The target was cytokinin riboside 5'-monophosphate phosphoribohydrolase.

Target sequence: MERSDLMIKSLAVYCGAHLGNDPIYQARAAAFGKKMAQNGIELIYGGGKYGTMGVIANAVLDNGGKVHGIITRQLYERQTALDRVEDLKIVSNMDVRKDLMMDLADGLVTLPGGIGTLEEISEAFSWMSLGNNAKPTALYNVNGFYDPLRNMLRRMHDTGFLEQSYLDAIHFAHSFDDLMKFMNHYHAPARRQYR

Starting design, an 80-residue minibinder: NIEEIDREEKKDYKEYINIAIKIVELEDPLIKRLVDEPGLLSDEEAAIIELQLEILYQQLKISYAIYMARKAENDRRRRQ

Predicted structure:
Amino acid sequence: MERSDLMIKSLAVYCGAHLGNDPIYQARAAAFGKKMAQNGIELIYGGGKYGTMGVIANAVLDNGGKVHGIITRQLYERQTALDRVEDLKIVSNMDVRKDLMMDLADGLVTLPGGIGTLEEISEAFSWMSLGNNAKPTALYNVNGFYDPLRNMLRRMHDTGFLEQSYLDAIHFAHSFDDLMKFMNHYHAPARRQYR
Amino acid sequence: NIEEIDREEKKDYKEYINIAIKIVELEDPLIKRLVDEPGLLSDEEAAIIELQLEILYQQLKISYAIYMARKAENDRRRRQ
Repeated sequence: MERSDLMIKSLAVYCGAHLGNDPIYQARAAAFGKKMAQNGIELIYGGGKYGTMGVIANAVLDNGGKVHGIITRQLYERQTALDRVEDLKIVSNMDVRKDLMMDLADGLVTLPGGIGTLEEISEAFSWMSLGNNAKPTALYNVNGFYDPLRNMLRRMHDTGFLEQSYLDAIHFAHSFDDLMKFMNHYHAPARRQYR
Repeated sequence: NIEEIDREEKKDYKEYINIAIKIVELEDPLIKRLVDEPGLLSDEEAAIIELQLEILYQQLKISYAIYMARKAENDRRRRQ
């Protein structure tokens, strides 16, 4: 295949179960979902109906795109699944959910969210340093939401706890187009070596 | 009936979301001009977009209020 964009046919999107306190978070999630659908990029997400999870999934579906949900049995039994999702996989726990989302996706994207969303992106970034995540990984930096995280990662680097190659490997995107440019030109950093 | 209540609520939601998406689509070139490409838009083109955004933000506030009022009323009706 001649297209480099054929490498990115699906995105796993980590996002929150809340809407946040500013309409910009909903707006950016909806626009991102619309852009995914328009570009034939399938959404892989946590399966939920609430918060920005629900917003992006509904936007993809409303624009004729495909959505794949991966939800834990516990969350499914609590009736949190989006009924519109026809391809819903129920898994035993959060670790299996995260593993399957990463395995199915061509790239990983994190939208603004809460502590669970932060845990998910931190794990993906940690696995990158261990050679267990070769997928392009980006944060959609809506209204500077992730600037504090960027600053923390820079501090980790400046104090000798994070190598430059890993700091360079994660992208803080300002738009869908910026994110996709990063994804399409991504090269994974070398596996961490111990002495 | 329940079907008509759901249709009206979905219509109000879709109007709100469509306005929200238009805002993002207009903001993106302004951000790109500022960050990556200062020549992407002339000062005049950017000023026109800023005026359009002012109008859309007012429409967003109104459309959200309409949707939330419909949802609250429909939630009451569903409980009856």

All structures and binding effects here were computed rather than measured, and could be mistaken.

Trial 1 made the edit Y13E in the binder's first helix, which weakened the predicted interaction relative to the starting design. An aromatic ring gave way to a negative charge, but neither version could be placed reliably on the target, so contacts offered no explanation.

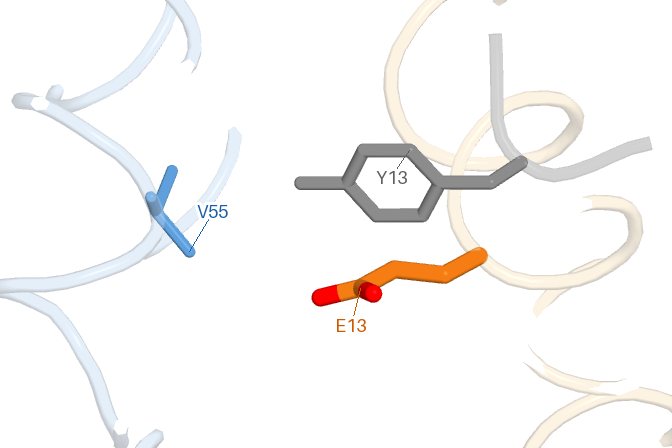
Y13E with target V55, showing the old side chain in gray, the new one in orange and the target in blue. The close-ups each come from a single predicted structure, whose polar contacts are dashed; the text follows the consensus of the predictions, so the two can differ.

In trial 2, the E27H variant lost predicted binding strength against the starting design. Histidine removed a negative charge farther along the same helix. The binding position remained uncertain, leaving the cause unclear, and the edit was dropped.

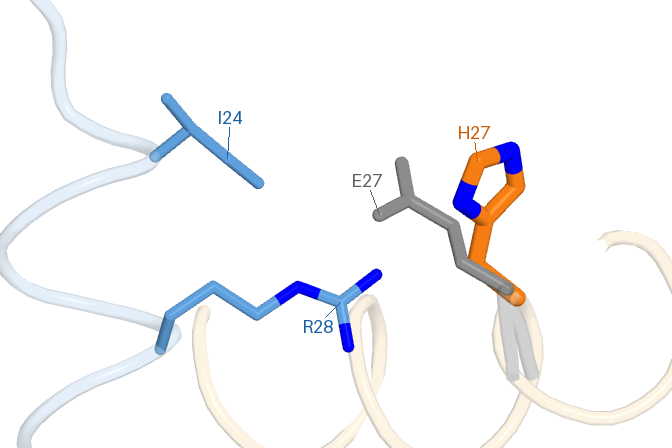
E27H with target residues I24 and R28.

Trial 3, K32A, was a predicted improvement on the starting design. The binder now had a well-defined position, with its A32 grazing target H174. So faint a contact suggested that removing the long, charged lysine mattered more than anything alanine added. This became the best design so far.

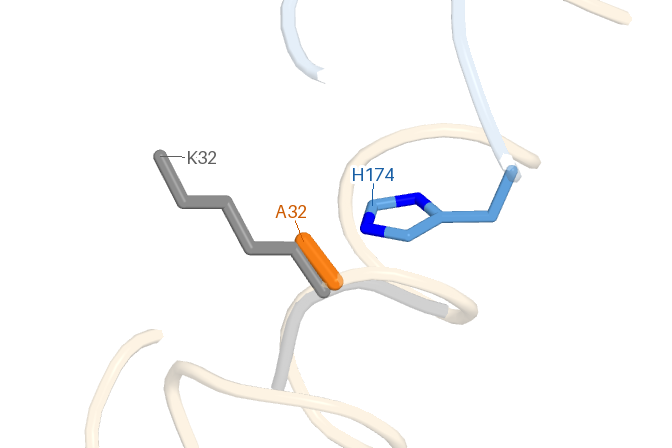
K32A with target residue H174.

Trial 4 combined V24D, A32Q and D36S, and its estimated affinity was far lower than that of the best design so far. Binder V24 had nestled against target A27, R28 and A31. Binder A32 had grazed target H174, while the loop residue D36 had hydrogen-bonded to that histidine, close to the like charge of target D178. The variant had no reliable placement and was discarded. Burying a charge at position 24 was a plausible cause, though the edits were not separated.

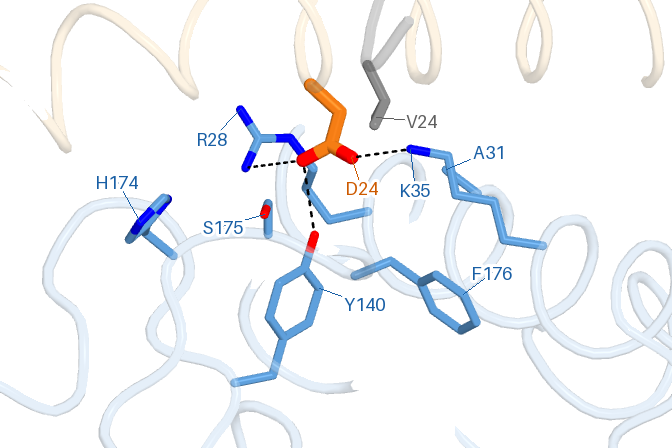
V24D with target residues including R28, A31 and H174.

Y16F, in trial 5, seemed to help predicted binding. Binder Y16 had leaned on target Q26 and hydrogen-bonded to it. Phenylalanine, lacking the hydroxyl, gave up that bond but lay against both target P23 and Q26. On the binder's second helix, Y64 also gained contact with target P23 and a hydrogen bond to target Q26. Aromatic rings often fit well against proline, which may explain the gain. The edit was kept.

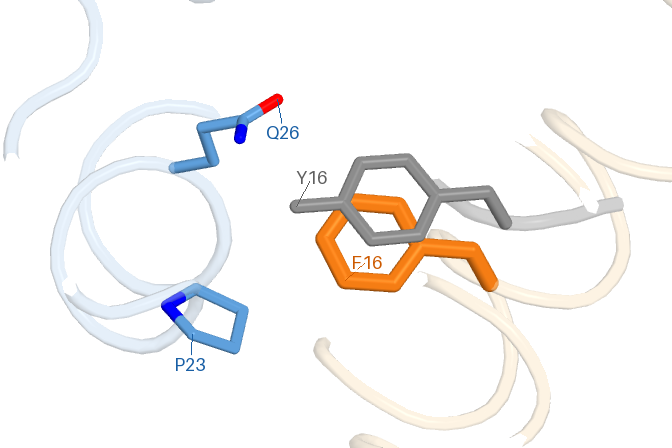
Y16F with target residues P23 and Q26.

Trial 6 introduced A20I, V35Y and Y57F, making the modelled interaction much weaker than in the best design so far. Binder A20 had rested on target A27 and binder V35 on target H174, while binder Y57 just reached target I24. Afterward, the binder could not be placed with confidence. Larger side chains at 20 or 35 may have crowded the interface. None of the edits was retained.

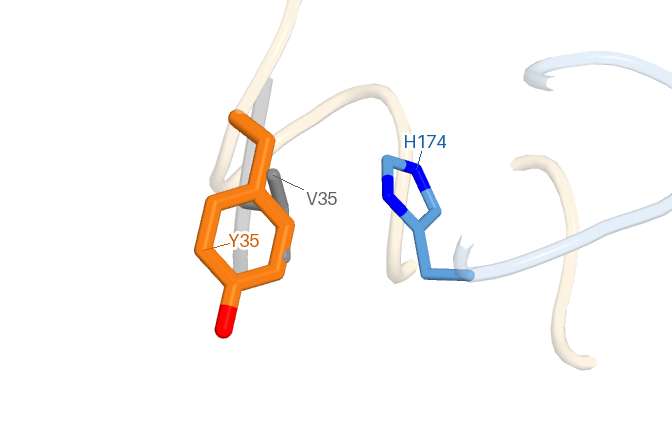
V35Y with target residue H174.

In trial 7, the variant with V24K and E27Q lost a great deal of predicted strength against the best design so far. The edits removed the binder valine that fitted against target A27, R28 and A31, and the glutamate that formed a salt bridge with that arginine. No dependable binding position remained, and the pair was dropped. As in trial 4, a charge at position 24 was a likely suspect, this time a positive one beside the target's arginine.

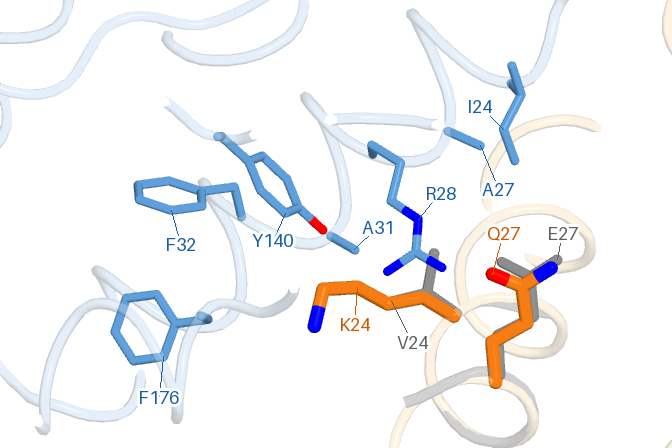
V24K and E27Q laid onto the earlier design's pose, with target residues including I24, A27, R28 and A31.

Trial 8, A20M, was a large predicted step back from the best design so far. Binder A20 had sat directly against target A27, and methionine alone was enough to leave the complex ill-defined. Facing alanines let helices approach closely, so there was probably no room for a long side chain. Alanine stayed.

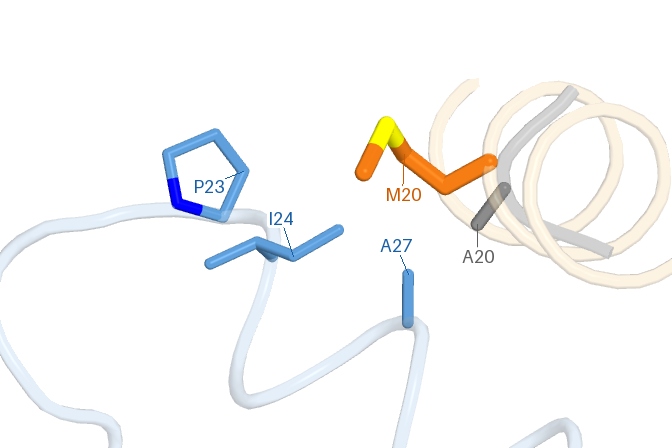
A20M with target residues P23, I24 and A27.

In trial 9, the I21M variant's estimated affinity was close to that of the best design so far. Both binder side chains lay against target A31 and K34, suggesting that this spot accepted either hydrophobic shape. With no clear gain, isoleucine was retained.

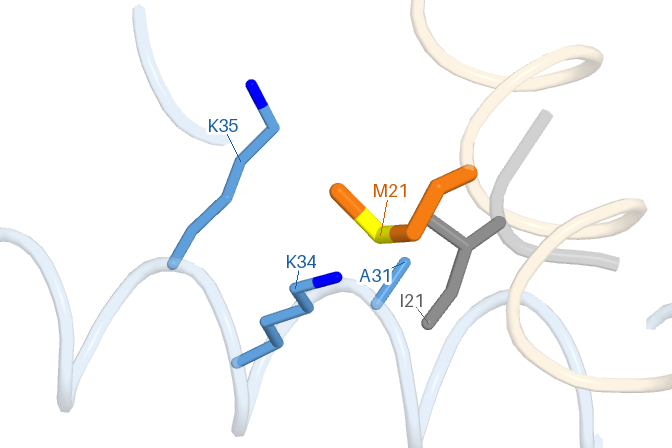
I21M with target residues A31, K34 and K35.

Trial 10 paired I17V with E27D, which appeared to hurt predicted binding. Binder residue 17 still met target A30, and binder residue 27 still formed a salt bridge with target R28, so the contacts did not explain the loss. Each side chain was one carbon smaller, perhaps loosening the fit. Neither edit was kept.

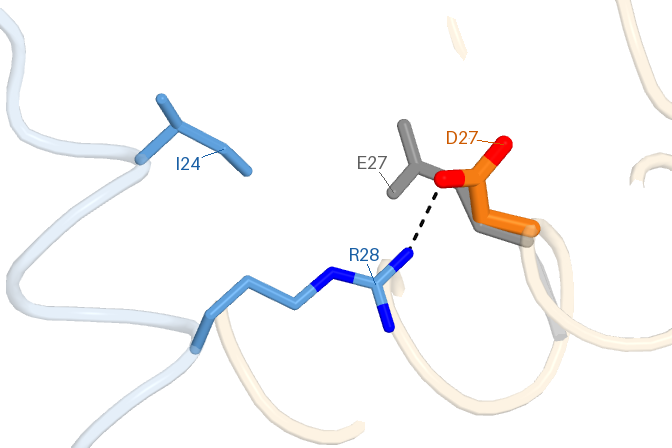
E27D with target residues I24 and R28.

In trial 11, E25K, D28P and D36G made the computed interaction far weaker relative to the best design so far. Binder D28 had formed a salt bridge with target R28 and rested on target S175. Binder E25 had brushed target K34, and binder D36 had sat near target D178. The variant lost its defined placement and was set aside. Proline removed a charge partner and could have distorted the helix, while lysine may have repelled target K34 and glycine may have loosened the loop.

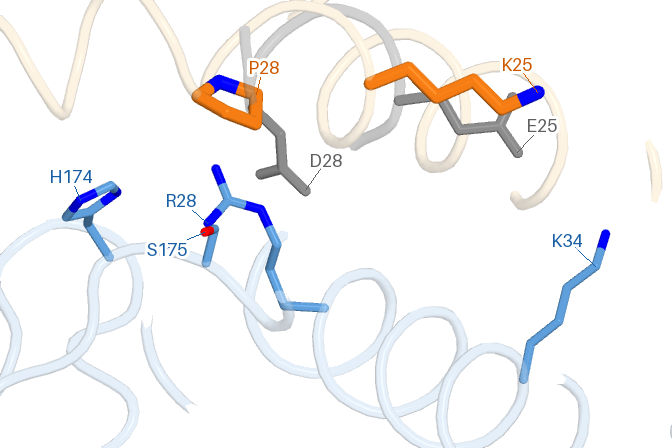
D28P and E25K with target residues R28, K34, H174 and S175.

In trial 12, the variant with A20G and L60F gained a great deal of predicted strength over the best design so far. On the binder's second helix, L60 had contacted only target P23, whereas F60 spread across target P23, I24 and A27. Binder G20 now only skimmed target A27. Meanwhile, target Q26 gained contact with binder I17 and lost its hydrogen bond to binder Y64. Glycine may have made room for the ring to cover this hydrophobic patch, but neither edit was tested alone. Both were carried forward.

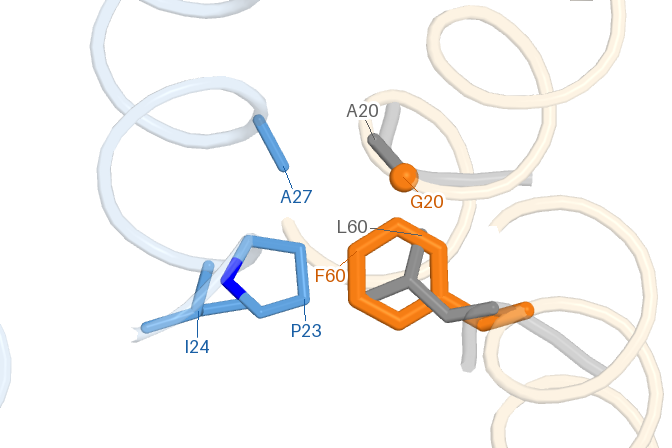
L60F and A20G with target residues P23, I24 and A27.

Trial 13, E25I, brought essentially no predicted change from the best design so far. Binder E25 had by now formed a salt bridge with target K34, while isoleucine made no lasting contact. The bridge apparently contributed little, as is common for charge pairs exposed to water. Glutamate stayed.

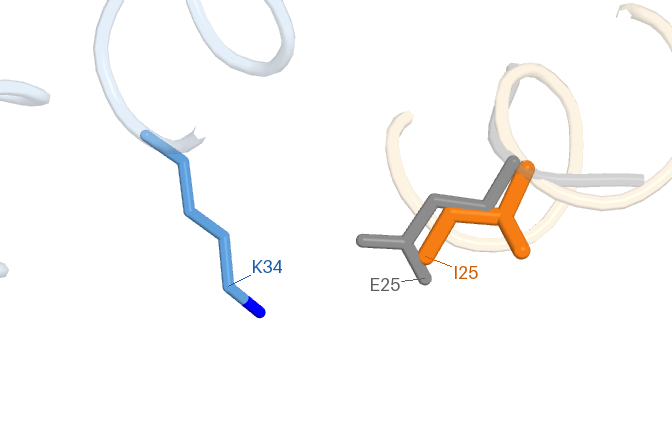
E25I with target residue K34.

Trial 14 combined I17S, A32S and Y64W, with an estimated affinity below that of the best design so far. Binder W64 kept tyrosine's contact with target P23 and added target Q26, and binder S32 lightly touched target H174 and S175. However, binder I17 had pressed against target Q26 and A30, and serine only grazed the latter. That lost packing may have outweighed any benefit from the larger ring. All three edits were dropped.

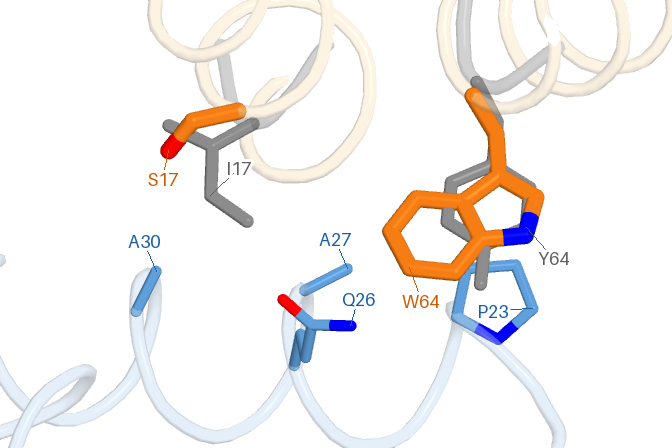
Y64W and I17S with target residues P23, Q26, A27 and A30.

In trial 15, E8K, I23V and E27Q together seemed to help predicted binding. Binder residue 8 had no stable target contact in either form, and binder residue 23 remained in faint contact with target I24. Binder Q27 replaced the salt bridge to target R28 with a hydrogen bond, while binder I17 lost its packing against target Q26. These contacts did not readily explain the gain, but glutamine's acceptance here pointed further toward V24K as the problem in trial 7. All three edits were kept.

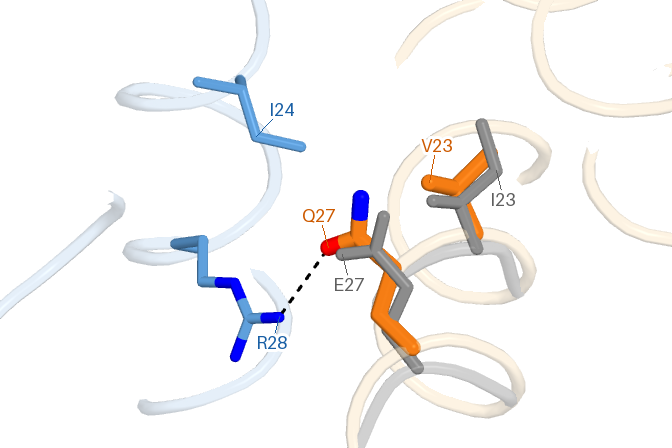
E27Q and I23V with target residues I24 and R28.

Trial 16 made Y13Q, E37R and F60L, weakening the predicted interaction relative to the best design so far. Binder Q13 hydrogen-bonded to target Q26, where tyrosine had only brushed target Q26 and V55. Binder loop residue 37 made no persistent contact either way. Leucine at binder position 60 kept target P23 but gave up I24 and A27, and binder I17 and I21 lost their packing against target A30 and K34, respectively. The new hydrogen bond probably could not repay those losses, and the edits were discarded.

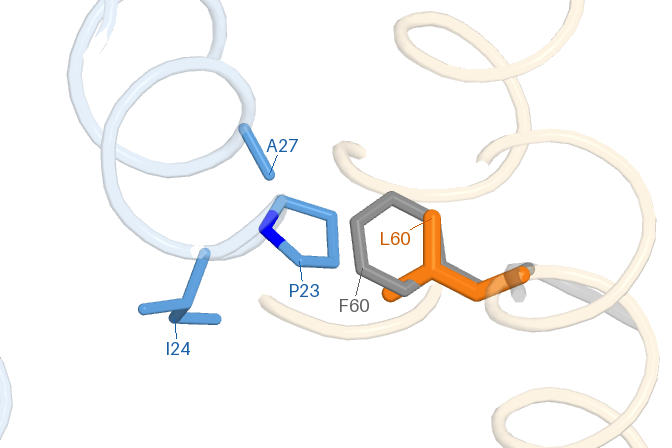
F60L with target residues P23, I24 and A27.

The best design overall came from trial 15. It carried E8K, Y16F, A20G, I23V, E27Q, K32A and L60F, had a confidently modelled interface, and was predicted to bind far better than the start.

Final sequence: NIEEIDRKEKKDYKEFINIGIKVVELQDPLIARLVDEPGLLSDEEAAIIELQLEILYQQFKISYAIYMARKAENDRRRRQ

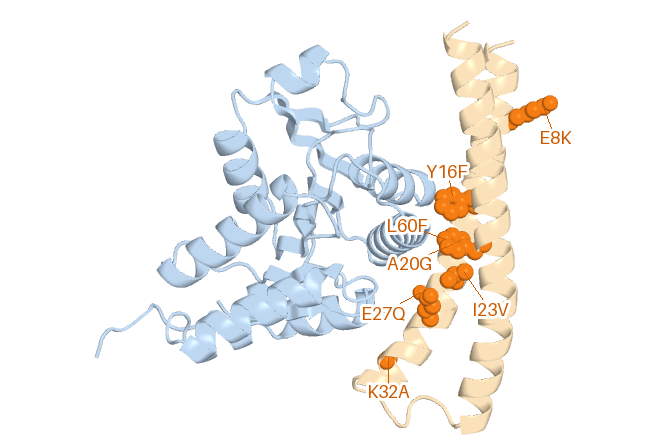
The whole final complex, with the target in pale blue, the binder in pale orange and side chains that differ from the start as orange spheres.

The predictions favored a binder that covered the target's helical surface from P23 to A31 with hydrophobic side chains. Binder F16, F60 and Y64 gathered around target P23, with F60 also reaching target I24 and A27, and tiny binder G20 perhaps leaving it room. Binder I17, I21 and V24 continued the nonpolar strip over target A27, A30 and A31, and methionine served about equally well at binder position 21.

Around that core, the favored design met target R28 with a hydrogen bond from Q27 and a salt bridge from D28. Binder I31, V35 and D36 engaged target H174, and alanine was preferred to lysine at binder position 32. Binder K14 and E25 paired with target D62 and K34, although the first pair was never tested and the second seemed dispensable.

On the binder, the predictions argued most directly against a long side chain at 20, and preferred phenylalanine to tyrosine at 16. Less certainly, because those edits came in groups, they also argued against a charge at 24, proline at 28, and smaller side chains at 17 or 60.